# Nanobody loop changes against an Actinomycetota NYN domain protein

The target was an NYN domain-containing protein from Actinomycetota, possibly a single domain of it.

Target sequence: MASVLVDGENVRRSLWPNIGRDELEQRAGAWGRDRGHDVVVVWEGAETADDVIARRVTELPPPLWVVTSDRELRERVADGVERIVGGGSFARELP

Starting nanobody: EVQLVESGGGLVEAGGSLRLSCVASGLTNTIDLMAWFRQVPGQEREFVSHIWWVFGGTYYADSVKGRFTISRDNAKNAMYLQMNELKPDDTAVYYCAAKEDATDYDTDEGEYDFWGQGTQVTVSS

The predicted pose of the binder on its target:
């Protein structure tokens, strides 16, 4: 069981054609239920998604996964998580 | 920062089997795709097989499909290549390779970020 933080805009744009926001939420949630993981898709808001994810990595109990292809975010969180997964790799697995 | 070490190569008669291992160390939590390549002296590295590291999907070159099986053990950070029905044409140095942030099938050696030192497989007639 991991908490999986998904960089929403980054991941939905990792495949062509792009996945819609609602579609990513539904499919990522279904994936998490099938695999026994707690999935949270993070969107831009008052804070950037990067800032939210980096903060949540320090707050949530391990094990933690982060899903993103953003190189800067991957480097920022690598030491604090069990796994970093690329956006394209993750999107290909969604039901 | 990722280091890859192959083992399991050796001399085997045609029709025989070998199992190669590749152990990854260092900052391995970012690897999306791992692969085996092979090289005959004087030629470019040839794709053999890859495995999606987190999710387990596999892909094989036509020349080895049905004879070779790639697998992994995420707990040990290890990848394996079971090679059955070996032919003299399978003689090569076999390399383990790894890629971060993979988005599609990567059969081109230029797409891989980290490489092992290689292990020799020799198949005698």
């Amino acid at each position: 069981m991991a908490s999986v933080l998904v960089d929403g805009e980054n991941v939905r744009r990792s495949l062509w054609p792009n996945i819609g926001r609602d579609e990513l939420e539904q499919r990522a949630g279904a994936w998490g239920r099938d695999r026994g993981h707690d999935v949270v898709v993070v969107w831009e808001g008052a804070e950037t998604a990067d800032d939210v994810i980096a903060r949540r990595v320090t707050e949530l109990p391990p094990p933690l996964w982060v899903v993103t292809s953003d190189r800067e975010l991957r480097e920022r969180v690598a030491d604090g998580v069990e796994r970093i997964v690329g956006g394209g790799s993750f999107a290909r697995e969604l039901p | 920062e990722v280091q890859l070490v192959e083992s399991g190569g050796g001399l085997v008669e045609a029709g025989g089997s070998l199992r190669l291992s590749c152990v990854a160390s260092g900052l391995t939590n970012t690897i999306d795709l791992m692969a085996w390549f092979r090289q005959v002296p004087g030629q470019e590295r040839e794709f053999v097989s890859h495995i999606w590291w987190v999710f387990g999907g596999t892909y094989y070159a036509d020349s080895v499909k049905g004879r070779f099986t790639i697998s992994r053990d995420n707990a040990k950070n290890a990848m394996y290549l079971q090679m059955n029905e070996l032919k003299p044409d399978d003689t090569a140095v076999y390399y383990c390779a790894a890629k971060e942030d993979a988005t599609d099938y990567d059969t081109d050696e230029g797409e891989y970020d980290f490489w092992g030192q290689g292990t020799q497989v020799t198949v005698s007639s």

The site centered on target strand residues R83, I84 and V85, with nearby W65, loop residues S69 and G86, and helical residues including W31, R74, A78 and G87 through E93. Numbering is sequential along each chain rather than by an antibody scheme, and every change was in the nanobody. All structures, and all gains or losses, were computed rather than measured.

## V54Q + D104V

In the starting design, V54 in CDR2 lay against target W65 and R83, while D104 in CDR3 formed a salt bridge with target R92. Predicted affinity fell sharply, and no reliable complex emerged. Putting a polar group against tryptophan and removing a charge pair could each have contributed.

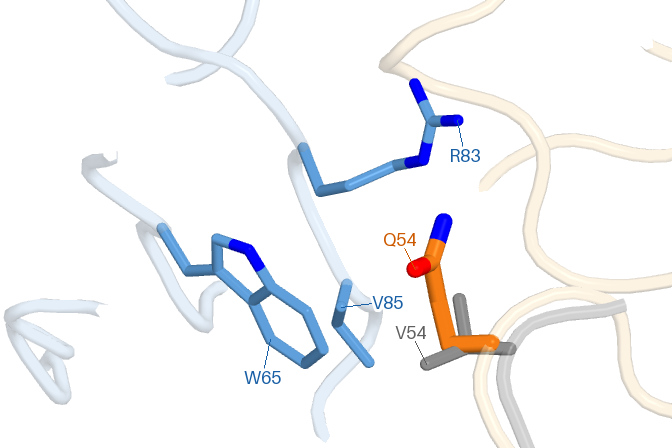
V54Q beside target W65, R83 and V85, with the old side chain gray, the new one orange and target residues blue. Here and below, any dashes link polar atoms that lie close in one sampled model; the discussion ignores those that don't recur across predictions.

## G57S + Y105P

G57 in CDR2 had no steady contact, and Y105 in CDR3 only grazed target R92. The calculation favored this variant, making it the current lead. S57 hydrogen-bonded to target E93 and P105 packed against target R92, either of which may have helped. CDR1 also exchanged some hydrogen bonds.

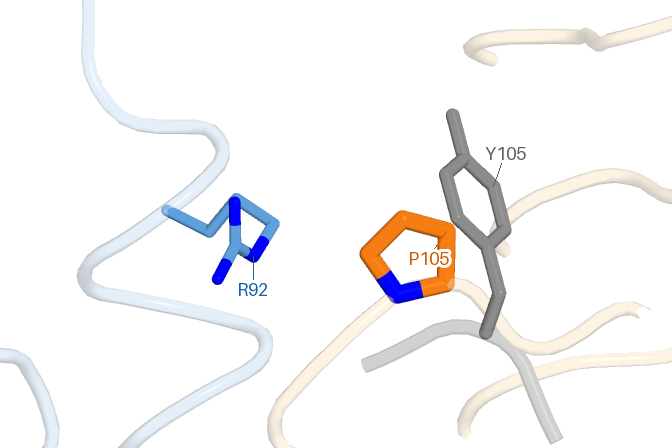
Y105P next to target R92.

## F55N + S57H

F55 in CDR2 nestled against target W31, F90 and E93, and S57 hydrogen-bonded to that glutamate. The result was a large predicted loss, without a dependable pose. Small, polar asparagine was probably a poor partner for the target's aromatic rings, though histidine may also have interfered.

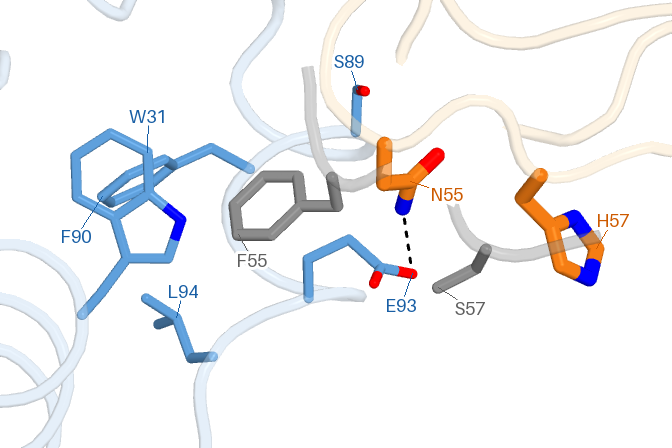
F55N + S57H near target W31, F90 and E93.

## D32S + F55Y

D32 in CDR1 hydrogen-bonded to the backbone of target G86 and touched target S89; F55 occupied the aromatic patch at target W31 and F90. The pair was strongly disfavored by the calculation, and its placement was uncertain. Serine may have been too short to reach the backbone, or tyrosine's hydroxyl hard to accommodate.

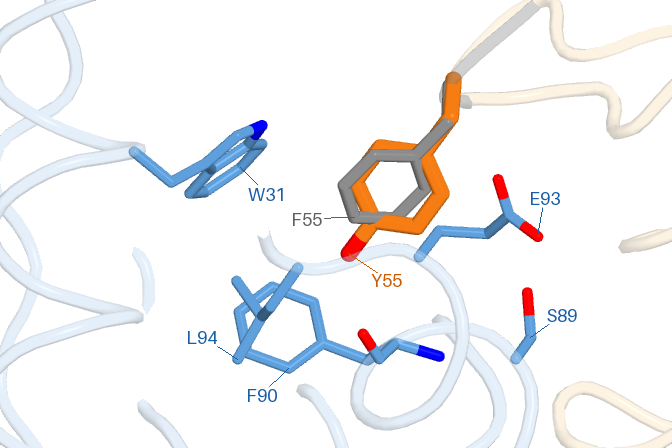
F55Y, laid onto the earlier design's pose, near target W31, F90 and E93.

## T28S + F55V

T28 in CDR1 brushed target R83, whereas F55 pressed against target W31, F90 and E93. Predicted affinity fell steeply, with no convincing pose. Since T28 made so little contact, valine's short reach seemed the likelier cause.

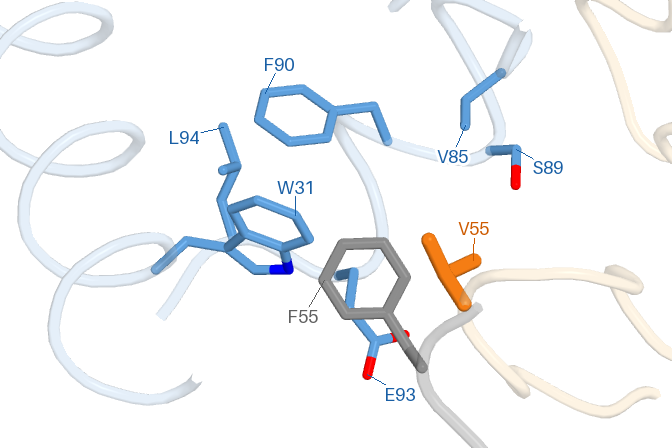
F55V among target W31, V85, F90 and E93.

## N29D + P105W

N29 in CDR1 hydrogen-bonded along target E82, R83 and I84, and P105 rested on target R92. These changes were predicted to be severely damaging, leaving the binding mode unresolved. Aspartate cannot donate asparagine's side-chain hydrogen bond and may have repelled target E82; tryptophan added considerable bulk.

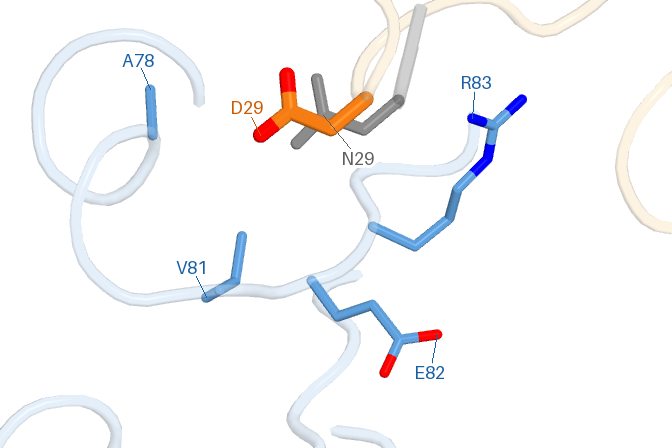
N29D beside target A78, V81, E82 and R83.

## I31L + D101S

Binder I31 in CDR1 made a backbone hydrogen bond to target R83. D101 in CDR3 hydrogen-bonded to target S69 and formed a salt bridge with target R74. A large predicted loss followed. L31 kept its bond, while S101 offered the arginine only a neutral hydrogen bond, suggesting that the charge mattered.

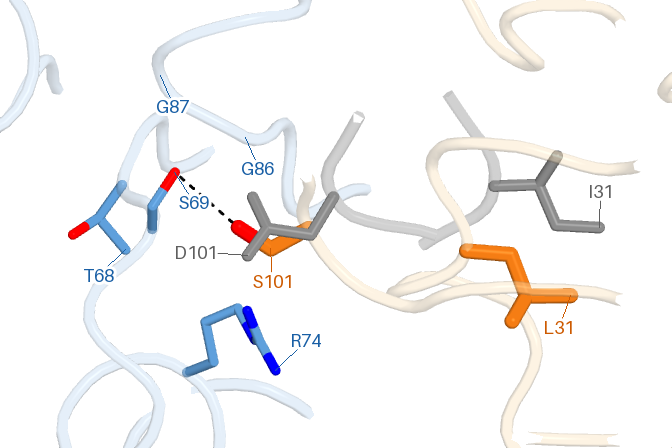
I31L + D101S near target S69, R74 and G86.

## D32L + P105D

D32 held the backbone of target G86, and P105 leaned on target R92. The calculation heavily disfavored the variant and could not place it reliably. Leucine's side chain cannot accept a hydrogen bond, and losing proline may have loosened CDR3.

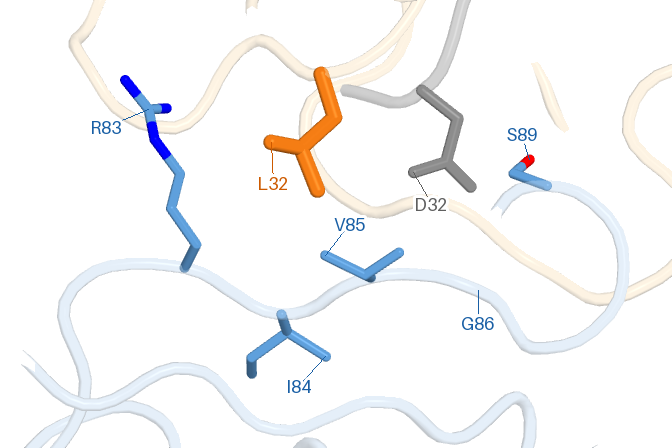
D32L alongside target V85, G86 and S89.

## D101S + D104N

These two aspartates formed salt bridges with target R74 and R92, respectively. Neutralizing both made predicted affinity fall substantially. S101 still hydrogen-bonded to target R74, but N104 had no steady contact. This second loss involving D101S supported a role for charge pairing, without isolating either change.

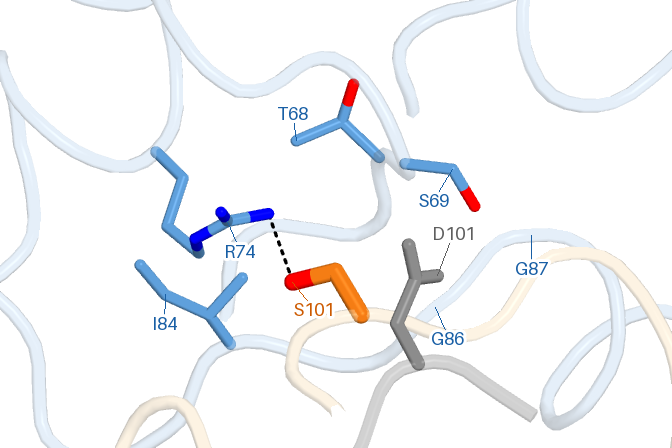
D101S near target S69, R74 and I84.

## V54T + T103Y

V54 contacted target W65 and V85. T103 in CDR3 sat against target G88, with a backbone hydrogen bond to target R92. The combination was predicted to be damaging. T54 retained only the tryptophan contact, and Y103 skimmed the glycine and lost its bond. Tyrosine may have been too bulky for that close approach.

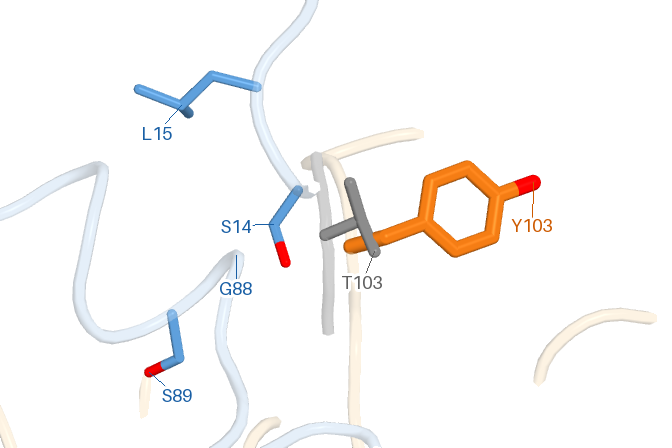
T103Y beside target L15, G88 and S89.

## D32F + F55L

D32 engaged target G86 and S89, while F55 covered target W31, F90 and E93. The predicted loss was large, and no trustworthy pose remained. Leucine preserved hydrophobic character, so replacing a hydrogen-bonding aspartate with a large ring looked the more suspect change.

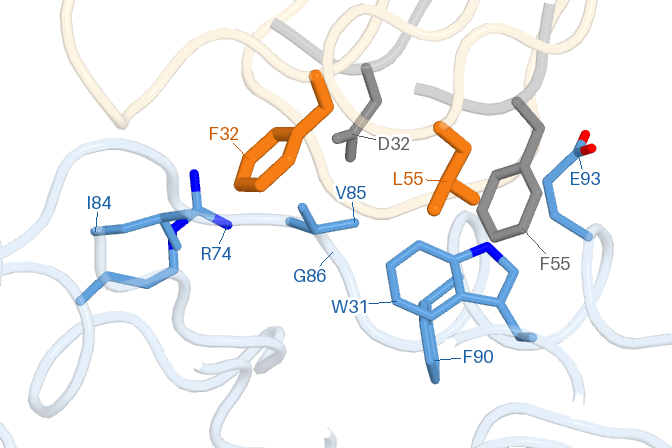
D32F + F55L with target W31, G86, F90 and E93.

## F55Y + T103Y

F55 lay on the aromatic patch, and T103 met target G88 and R92. Predicted affinity fell. Y55 touched target S89 and E93 but left target W31 and F90; Y103 kept the glycine contact without the backbone bond. A pose survived with F55Y here, hinting that D32S had contributed to the earlier, larger loss.

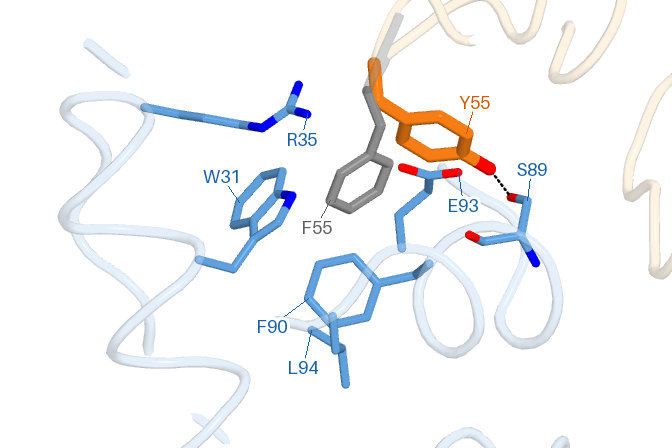
F55Y near target W31, S89, F90 and E93.

## D101Q + D104W

D101 paired with target R74 and D104 with target R92. Replacing them was predicted to be highly damaging, and the model found no credible complex. Both negative charges were gone, and the larger side chains may also have crowded the interface.

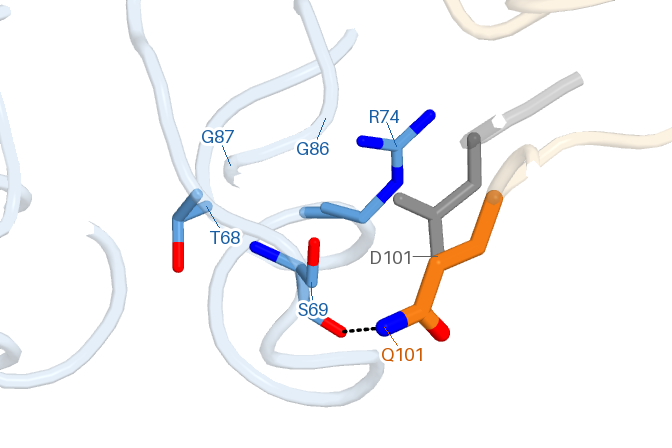
D101Q beside target S69, R74 and G86.

## T103G + D113E

T103 rested against target G88, while D113 in CDR3 had no steady partner. The calculation disfavored this pair. G103 kept the backbone bond to target R92 but lost the packing, and E113 remained unengaged. The missing threonine side chain or added loop flexibility could explain the result.

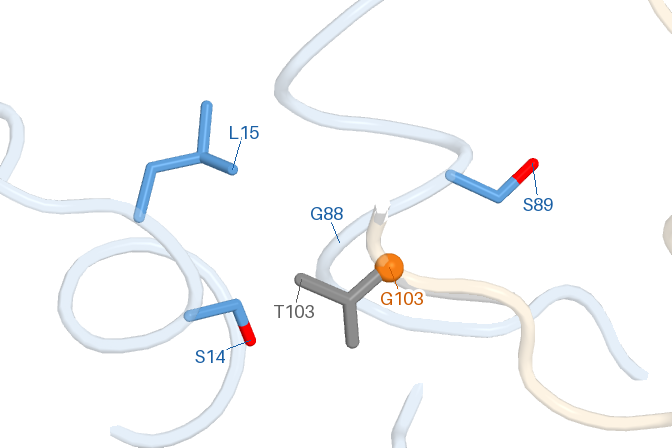
T103G near target L15, G88 and S89.

## W52Y + T103S

W52 in CDR2 spread across target S89, R92 and E93, and T103 contacted target G88 and R92. These conservative changes brought a predicted loss. Y52 hydrogen-bonded to target R92, and S103 made only glancing contacts. The new bond apparently did not repay the lost packing.

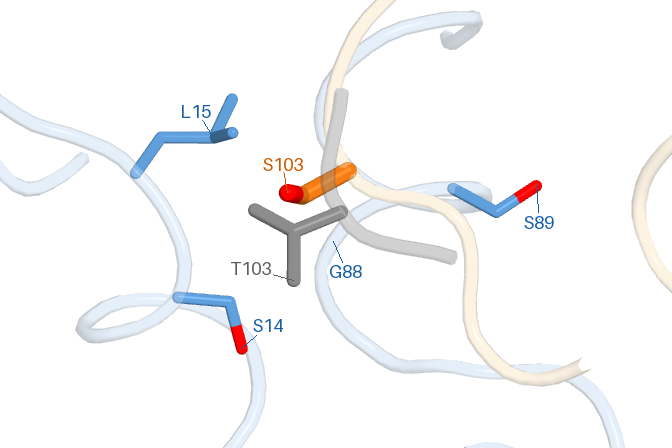
T103S beside target L15, G88 and S89.

## V54L + F55G

V54 touched target W65 and V85, and F55 packed against target W31, F90 and E93. Predicted affinity rose, and this variant became the current lead.

L54 took over the phenylalanine's partners, G55 scarcely reached target E93, and binder W53 gained contact with target R83. Glycine probably supplied the room or flexibility for leucine to cover the aromatic patch from the adjacent position. The gain came despite lost hydrogen bonds from binder S57 and T103.

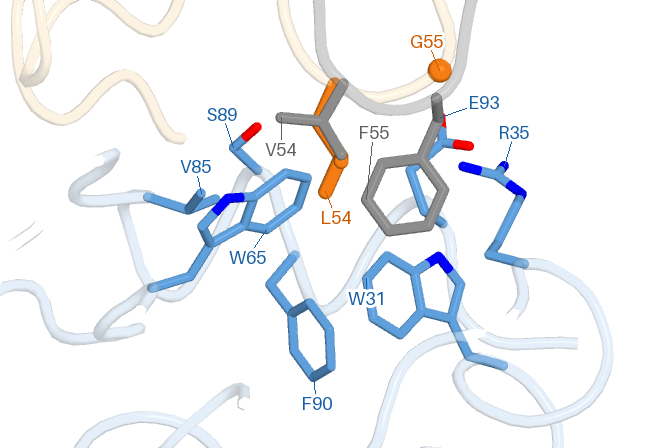
V54L + F55G among target W31, W65, F90 and E93.

## T30S + G55K

T30 in CDR1 packed against target I84 and made a backbone hydrogen bond to target R74; G55 grazed target E93. Predicted affinity fell markedly, with no reliable pose. Serine lacked threonine's methyl group, and lysine may have disrupted the CDR2 arrangement that glycine allowed.

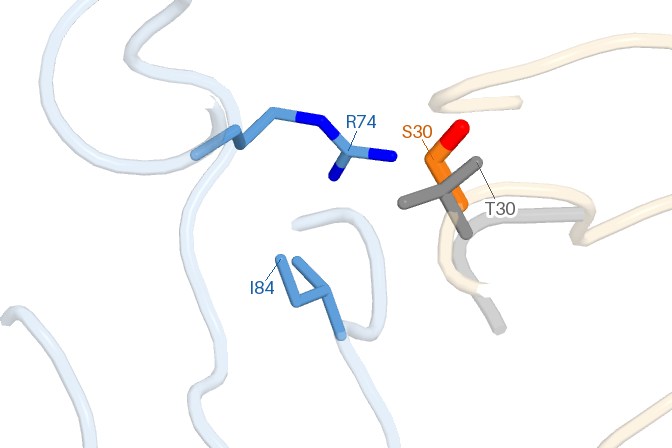
T30S, laid onto the earlier design's pose, near target R74 and I84.

## N29I + D106Y

N29 hydrogen-bonded to the backbones of target A78, V81 and I84 and touched target E82. D106 in CDR3 had no steady contact. The pair was predicted to be advantageous and became the current lead.

I29 packed against target A78, E82 and I84, with backbone bonds to target R83 and I84, while binder T30 added packing on target R74. Y106 found no steady partner. Nonpolar packing by isoleucine was thus the likelier explanation, although neither change was tested alone.

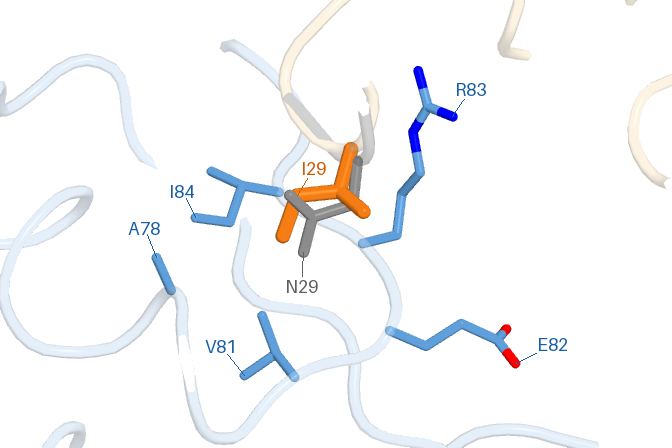
N29I beside target A78, E82, R83 and I84.

## I31H + D32Y

Binder I31 bonded through its backbone to target R83, and D32 engaged target G86 and S89. The calculation strongly disfavored the variant, leaving its pose uncertain. Two rings may have crowded CDR1 against the strand while removing the aspartate's hydrogen bond.

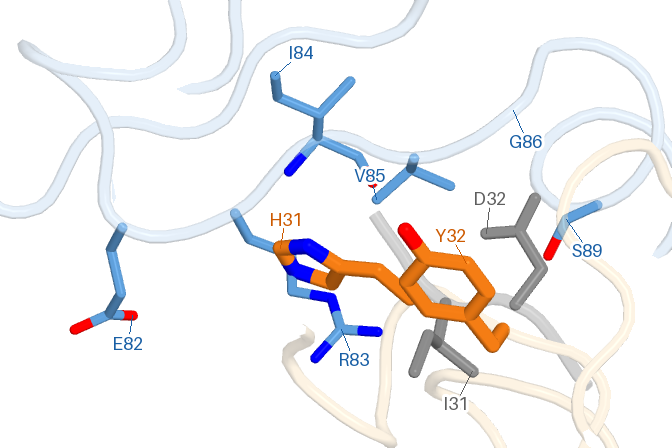
I31H + D32Y, laid onto the earlier design's pose, near target R83, G86 and S89.

## The final design and what the target wanted

The best design carried N29I + V54L + F55G + G57S + Y105P + D106Y. It showed a large predicted gain over the start and a confidently modelled interface.

Final sequence: EVQLVESGGGLVEAGGSLRLSCVASGLTITIDLMAWFRQVPGQEREFVSHIWWLGGSTYYADSVKGRFTISRDNAKNAMYLQMNELKPDDTAVYYCAAKEDATDPYTDEGEYDFWGQGTQVTVSS

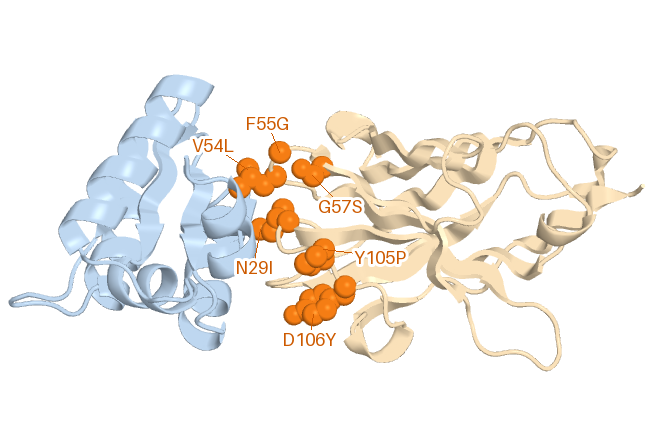
The whole final complex, with the target pale blue, the binder pale orange and changed side chains as orange spheres.

In CDR1, the predictions favored backbone hydrogen bonds along target R83 and I84, supported by a nonpolar I29 and by T30. They also favored keeping D32 against the backbone of target G86. Every variant replacing that aspartate suffered a large predicted loss, although each carried a second change.

In CDR2, they favored hydrophobic cover for target W31 and F90, best supplied by L54 beside G55. The broad rings of binder W52 and W53 covered target S89 and R92, and target W65 and R83, respectively.

In CDR3, they favored acidic D101 near target S69 and R74, the A102 backbone bonded to target S89, and compact T103 against target G88. The case for binder D104 was less certain, because its salt bridge was absent from the final interface, as were steady contacts from binder S57, P105 and Y106.

The predictions argued against uncovering the aromatic patch, neutralizing the interface aspartates, enlarging or shrinking binder T103, and placing bulky rings at binder positions 31 and 32.